# Fitting a helical minibinder to a head decoration protein

How can a helix grip a surface where oily and polar side chains lie side by side? This site, on a head decoration protein from Alphaproteobacteria, mixes both across its strands and loops. A binder must cover nonpolar groups without stranding polar ones away from water.

Target sequence: MAQDIAYQSAAQRSAVPVSEVRPLPVVLTTLTGAALTRSTVIMTGASAELVPADPTRRVVIVSSANANGDAAFDPTGGLCALDAGISLSGGDTVQITGKEAQSAMTQIGTNGQKLTVYTGA

Starting binder, 87 residues: QSLAEMLEDLQNQAENFSKLAKKQGLDAKKQGRKLSPQERESAELNVQAANAAVQTALELTGGKYTPRLQEKADLLQDAIEEVEKVI

In silico complex, binder last:
């Protein structure tokens, strides 16, 4: 099923002007994946869960907040270390798709800093 | 995480994903080619993530496009247009 994208464009934003509402172009809006679900993971300074294993999941996108220090995640679910995972500097994103997205994954980073995770089937 | 911090993070995410998608489109255009199937999937995921971030931010603002959120939505539209040129 094609995913509808509920996007609204404003052509102008003054005290007066008309906003345009326009959908994304049809060619791009033929996305066939499920809608992405967003969650937040709070890092603790030690390796911990990023996502549990999920045999229905086909997409994991990991995003590190712009202000974050160094972080990493391990898409295989092993013990994650800053020098043994996929690096996430502040503002970085990484996509994991397909069968690899079904694995439990782990993360590590500065205590109290956050990662955003988008998942989809 | 406070509401203000959440909103700032979502707006940053929308911008970051939009810039990645736009770069994917511009890089292919510069090379005179279309996106491969894998590149198209990646660009579409970046657009989907950016849109999810914008929609979540819009919920936090009570359905209002503040100037900052409008700026991020405009970046997303620009990215979509660039990707569309190369698919």
């Amino acid at each position: 099923m094609a995913q509808d994208i509920a996007y609204q464009s404003a052509a102008q934003r003054s005290a007066v002007p008309v906003s345009e509402v326009r959908p994304l172009p049809v060619v791009l809006t033929t996305l066939t994946g499920a809608a992405l679900t967003r969650s937040t993971v709070i890092m603790t300074g030690a390796s911990a869960e990023l996502v549990p294993a999920d045999p229905t999941r086909r997409v994991v996108i990991v995003s590190s907040a712009n202000a974050n220090g160094d972080a990493a995640f391990d898409p295989t679910g092993g013990l994650c270390a800053l020098d043994a995972g996929i690096s996430l500097s502040g503002g970085d994103t990484v996509q994991i798709t397909g069968k690899e997205a079904q694995s439990a994954m782990t993360q590590i980073g500065t205590n109290g800093q956050k990662l955003t995770v988008y998942t989809g089937a | 995480q406070s509401l203000a911090e959440m909103l700032e993070d979502l707006q940053n995410q929308a911008e970051n994903f939009s810039k990645l998608a736009k770069k994917q489109g511009l890089d292919a255009k510069k090379q005179g080619r279309k996106l491969s199937p894998q590149e198209r999937e990646s660009a579409e995921l970046n657009v989907q993530a950016a849109n999810a971030a914008v929609q979540t931010a819009l919920e936090l603002t009570g359905g209002k496009y503040t100037p900052r959120l409008q700026e991020k939505a405009d970046l997303l539209q620009d990215a979509i247009e660039e990707v569309e040129k190369v698919i």

Every structure and binding outcome here is computed, and none comes from an experiment. Each variant is built on the template, the best design so far.

## 1. Ser42Gln

Ser42, in the binder's second helix, hydrogen-bonds to target Gln95 through both backbone and side chain. Can glutamine do the same job?

Predicted affinity is far lower, and no reliable pose emerges. The longer side chain probably overshoots a partner that serine reaches at close range.

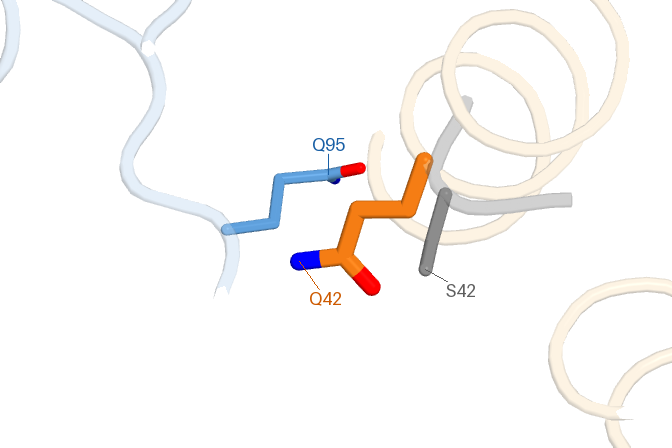
Ser42Gln beside target Gln95, with the old side chain gray, the new one orange and target residues blue. In every panel, a dashed line is a polar contact in that particular model; the text counts only contacts that most of the models share.

## 2. Leu10Ala and Ala73Tyr

Binder Leu10, in the first helix, rests against target Arg38, while Ala73, in the third, has no lasting contact. What if one shrinks and the other grows?

The pair is predicted to stabilize the complex, and this variant becomes the template. The binder shifts: Tyr73 meets target Leu24, Ala10 only grazes Arg38, and binder Gln13 gains a hydrogen bond to that arginine. Extra room near Arg38, the added ring, or both could be responsible.

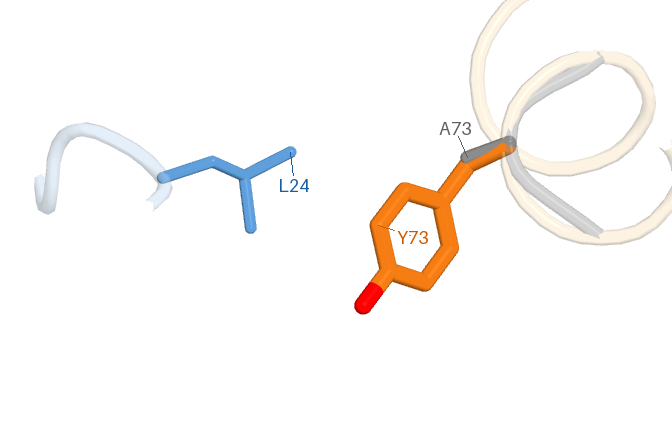
Ala73Tyr with target Leu24.

## 3. Ala10Ile and Glu84Leu

Binder Ala10 grazes target Arg38, and Glu84, in the third helix, has no steady partner. How do two hydrophobic replacements fare?

They make a poorer predicted binder. Ile10 leans on Arg38 and Leu84 finds no partner, while binder Gln13 loses its bond to Arg38 and Ala49 its contact with target Tyr118. Bulk at position 10 may interfere, though Leu84 could share the blame.

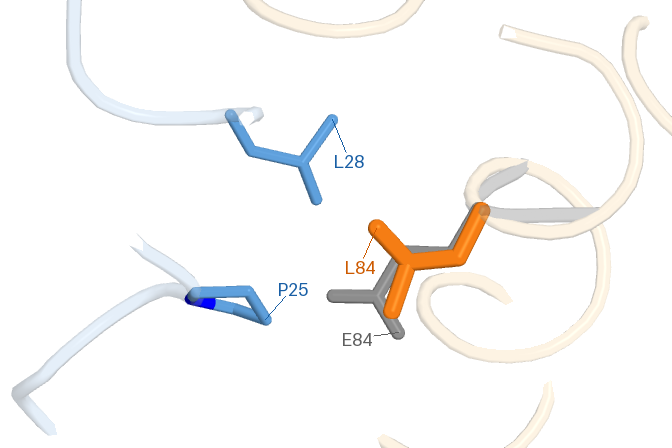
Glu84Leu with target Pro25 and Leu28.

## 4. Ala49Leu

Ala49, in the binder's second helix, sits against target Tyr118. What does leucine do here?

It is predicted to destabilize the complex severely, leaving no dependable pose. The helix likely lies too close to the tyrosine to admit it.

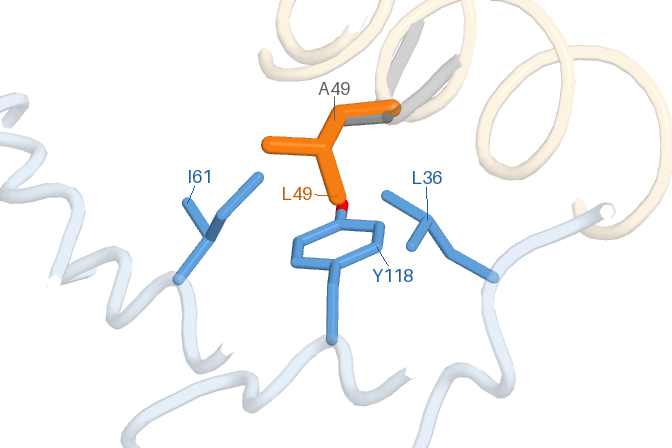
Ala49Leu overlaid on the template's pose, with target Leu36, Ile61 and Tyr118.

## 5. Leu45Met

One turn away, binder Leu45 nestles against target Val59 and Gln95. Is methionine, also hydrophobic, interchangeable with it?

Predicted affinity falls sharply, and the binder cannot be placed with confidence. Leucine's branched shape may matter as much as its oiliness.

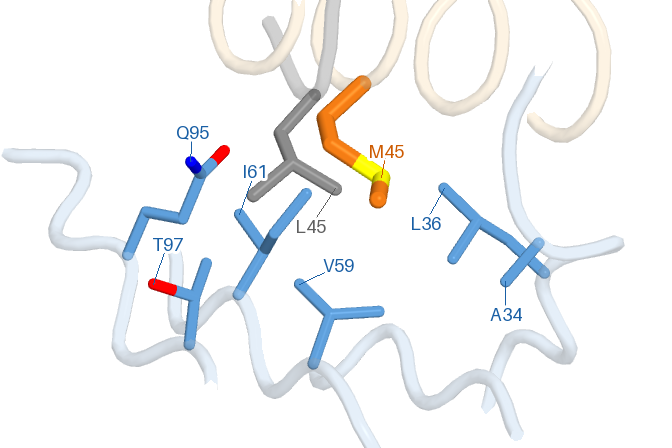
Leu45Met among target Val59, Ile61 and Gln95.

## 6. Tyr73Phe

Binder Tyr73 lies against target Leu24. What happens when phenylalanine removes its hydroxyl?

Predicted affinity is essentially unchanged, and the template keeps tyrosine. Phe73 contacts target Tyr7 instead, suggesting that the hydroxyl is dispensable and the ring has a choice of neighbors.

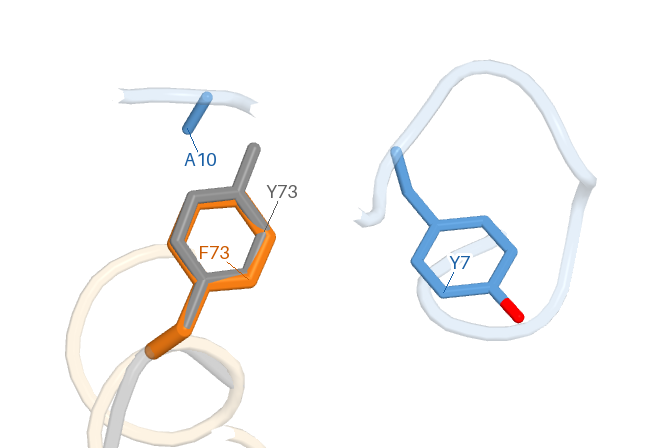
Tyr73Phe with the target's Tyr7 and Ala10.

## 7. Leu45Gln and Gln55Phe

Along the binder's second helix, Leu45 touches target Val59 and Gln95, and Gln55 touches target Leu24. Can the two positions trade polarity?

The result is a far poorer predicted binder with no trustworthy pose. Losing leucine is a plausible cause, but this pair alone cannot establish that.

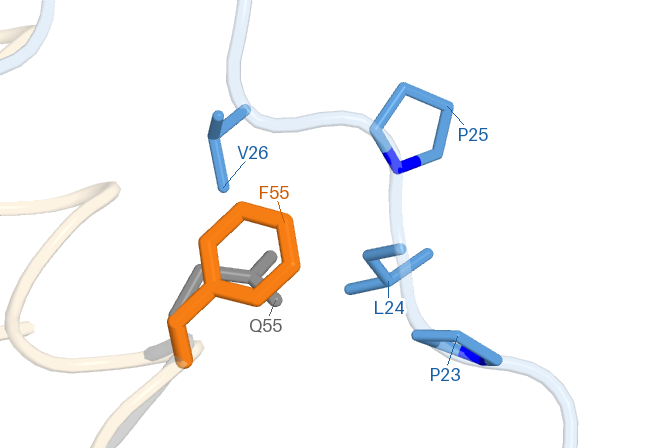
Gln55Phe overlaid on the template's pose, near target Leu24 and Pro25.

## 8. Leu45Gln

What if glutamine replaces binder Leu45, against target Val59 and Gln95, and nothing else changes?

Predicted affinity is again far lower, and the pose is uncertain. This substitution is thus damaging without Phe55, perhaps because an amide gives up water for little return beside valine.

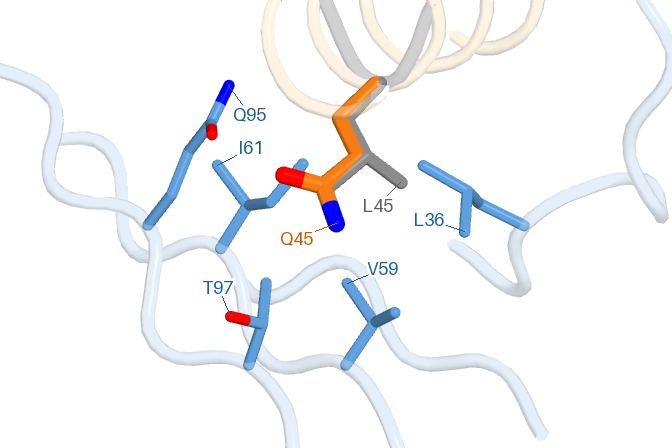
Leu45Gln overlaid on the template's pose, with target Val59 and Gln95.

## 9. Ala10Gln and Phe17Ile

In the binder's first helix, Ala10 brushes target Arg38, and Phe17 spans target Ile61, Ser63, Thr93 and Tyr118. What do glutamine and isoleucine bring?

Together they are predicted to destabilize the complex greatly. In a shifted pose, Gln10 hydrogen-bonds to Arg38, but Ile17 reaches only Thr93. Binder Gln1 and Ala52 leave target Lys114 and Tyr118, and binder Gln13 loses its Arg38 bond. The missing ring probably matters, although its effect is not isolated.

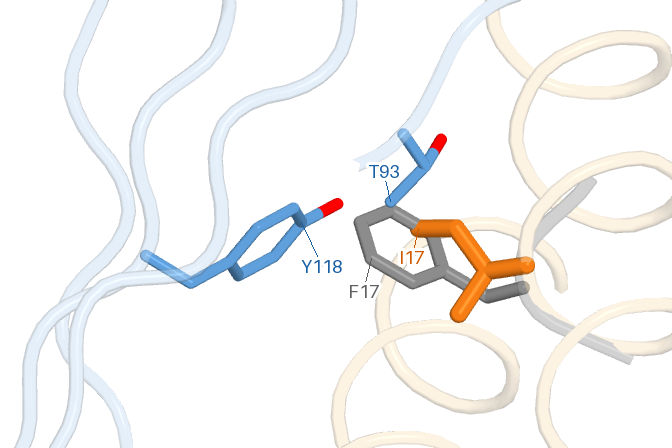
Phe17Ile with target Thr93 and Tyr118.

## 10. Leu45Tyr

Would tyrosine suit the place binder Leu45 occupies against target Val59 and Gln95?

This is a much poorer predicted binder. Tyr45 keeps Val59 and contacts target Thr97 in place of Gln95, while hydrogen bonds from binder Gln13 to target Arg38 and binder Asn16 to target Asn66 disappear. Accommodating the ring may disturb the neighboring helix.

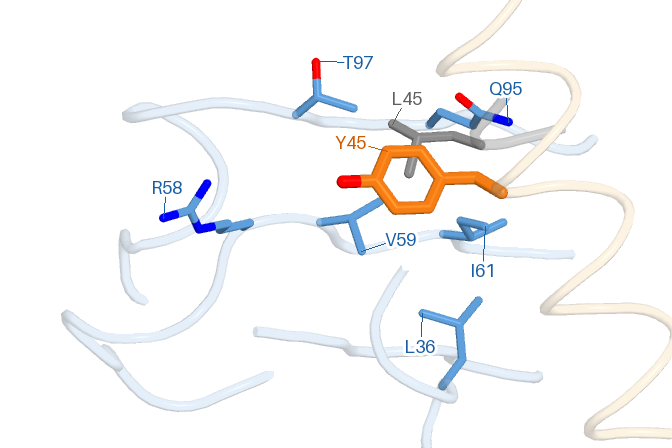
Leu45Tyr among target Val59, Gln95 and Thr97.

## 11. Glu41Asn and Leu45Arg

In the binder's second helix, Glu41 skims target Thr97, and Leu45 meets target Val59 and Gln95. What comes of removing a negative charge and adding a positive one?

Predicted affinity drops steeply, with no convincing pose. Arginine's charge likely sits badly against valine, while Asn41's contribution is unknown.

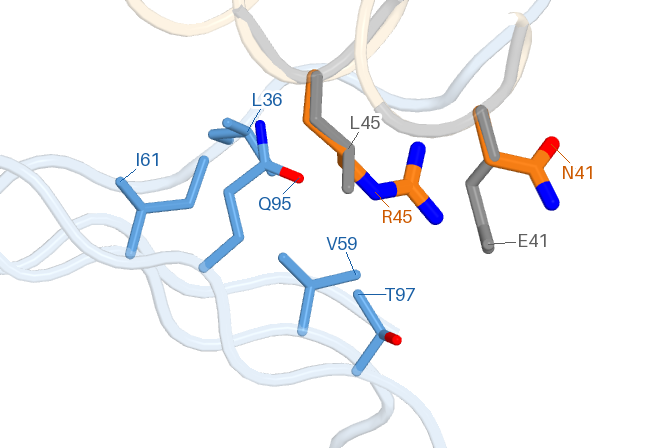
Leu45Arg and Glu41Asn overlaid on the template's pose, with target Val59, Gln95 and Thr97.

## 12. Leu45Ile and Glu84Asp

Binder Leu45 contacts target Val59 and Gln95, whereas binder Glu84 holds nothing steadily. How do two conservative substitutions fare?

They are predicted to destabilize the complex strongly, and no clear pose results. Isoleucine branches nearer the backbone and may fit leucine's space poorly, though Asp84 cannot be excluded as a cause.

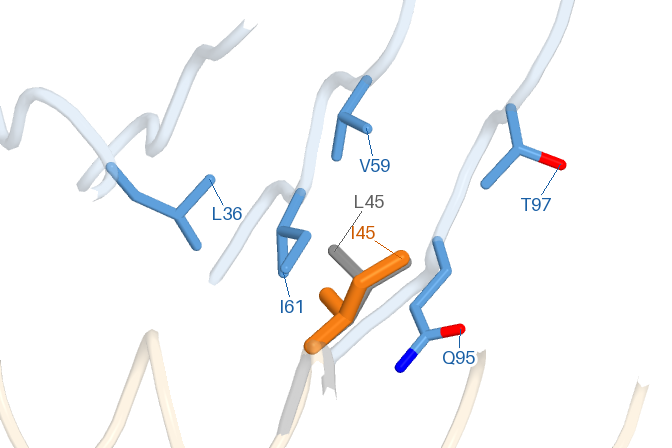
Leu45Ile overlaid on the template's pose, with target Val59, Ile61 and Gln95.

## 13. Phe17Val and Arg40Ile

Binder Phe17 covers target Ile61, Ser63, Thr93 and Tyr118, and Arg40, in the binder's second helix, lightly touches target Thr30 and Leu31. Can compact, branched side chains serve?

Predicted affinity is much lower. The binder moves, Val17 scarcely reaches Thr93, and Ile40 has no consistent contact. Lost aromatic coverage is a likely explanation, but losing Arg40 may count too.

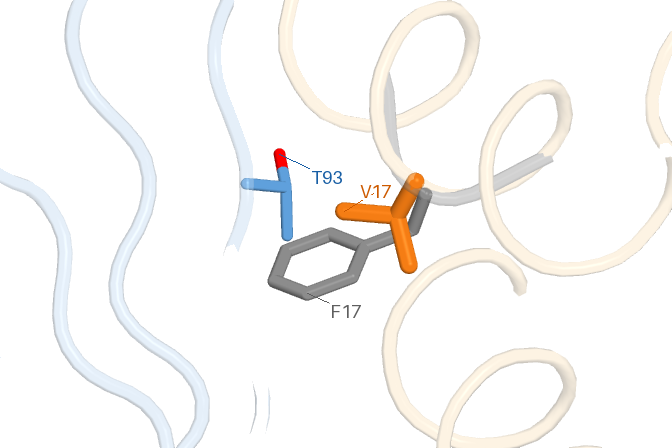
Phe17Val with target Thr93.

## 14. Phe17Trp and Leu45Met

Binder Phe17 lies across target Ile61, Ser63, Thr93 and Tyr118, and Leu45 against target Val59 and Gln95. What about a larger ring paired with methionine?

The variant is a far poorer predicted binder whose placement is unresolved. Leu45Met does comparable harm alone, so we learn little about tryptophan.

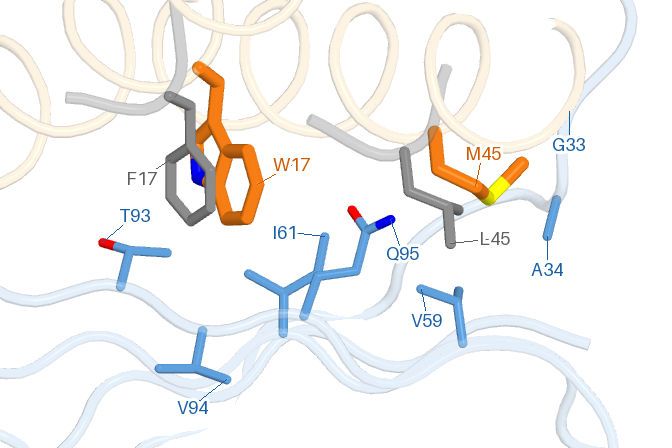
Leu45Met and Phe17Trp with target Val59, Ile61, Thr93 and Gln95.

## 15. Ala52Val

Ala52, in the binder's second helix, touches target Tyr118. What does valine's extra bulk do?

Predicted affinity is higher, and Val52 joins the template. It retains Tyr118 and also reaches target Arg38, probably filling spare room between the two.

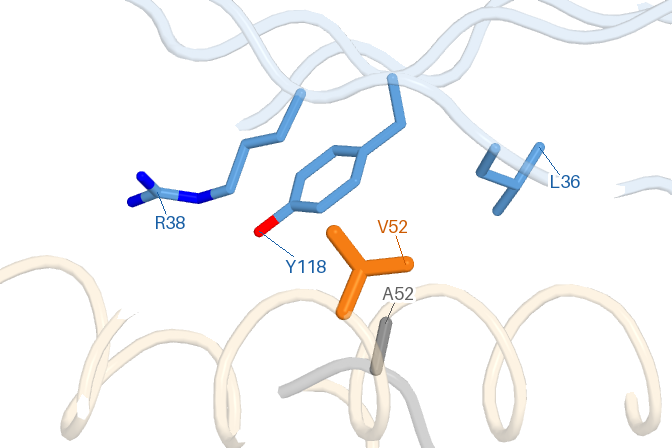
Ala52Val with target Leu36, Arg38 and Tyr118.

## 16. Ile87Gln

Ile87, at the binder's end, makes glancing contact with target Thr30. Does a polar replacement matter?

Predicted affinity stays about level, and the template retains isoleucine. Gln87 has no steady partner, and binder Glu84 loses a contact it makes with target Leu28 in this template. These peripheral contacts seem to contribute little.

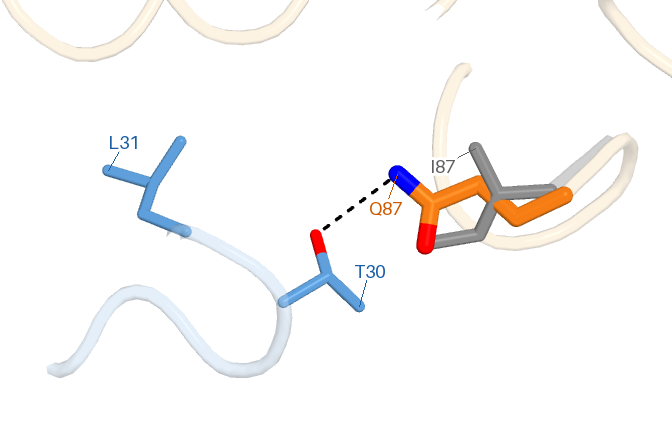
Ile87Gln with target Thr30 and Leu31.

## 17. Asn51Trp and Gln55Leu

In the binder's second helix, Asn51 brushes target Pro25 and Val27, while binder Gln55 now lacks a stable contact. What does more hydrophobic surface do here?

Predicted affinity is far lower. Trp51 settles on Pro25 and the pose changes, bringing binder Arg40 and Val47 against target Leu31 and Leu28 but breaking binder Gln13's bond to target Arg38. The added contacts may cost a better alignment, though neither substitution is tested alone.

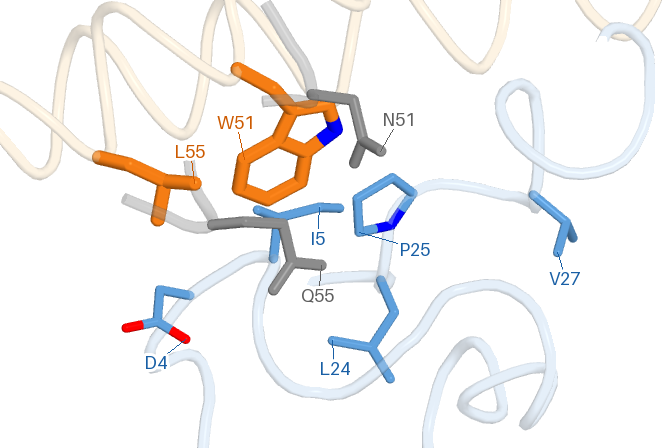
Asn51Trp and Gln55Leu with target Leu24, Pro25 and Val27.

## What does this target want?

The best design is variant 15, which carries Leu10Ala, Ala52Val and Ala73Tyr and is a far better predicted binder than the start.

Its sequence: QSLAEMLEDAQNQAENFSKLAKKQGLDAKKQGRKLSPQERESAELNVQAANVAVQTALELTGGKYTPRLQEKYDLLQDAIEEVEKVI

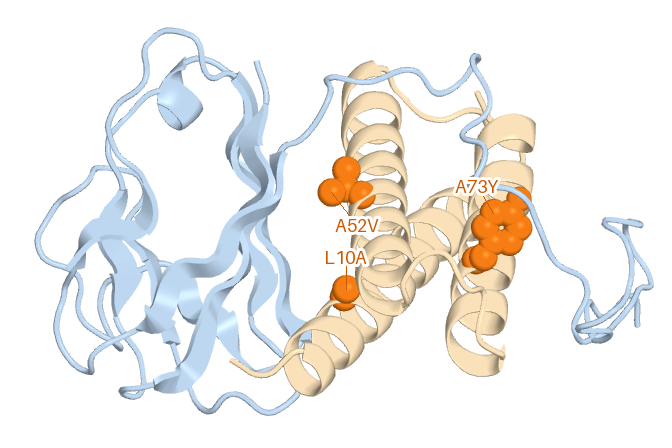
The final complex, with the target pale blue, the binder pale orange and the side chains changed from the start as orange spheres.

At the center, the predictions favor leucine at binder position 45, against target Val59 and Gln95, with little Ser42 hydrogen-bonding to the same glutamine. They also favor Phe17 spread across the target's strands, although that evidence comes from paired substitutions. Around target Tyr118, the preferred size depends on position: alanine at binder position 49, valine at 52.

Toward the edges, the predictions favor a small residue at binder position 10, which may let Gln13 reach target Arg38, together with an aromatic ring at 73, which ends up against target Arg22 and Pro25. They weigh against replacing binder Leu45, even with a close relative, against shrinking Phe17, and against adding bulk at 42, at 49, or at 51 alongside leucine at 55.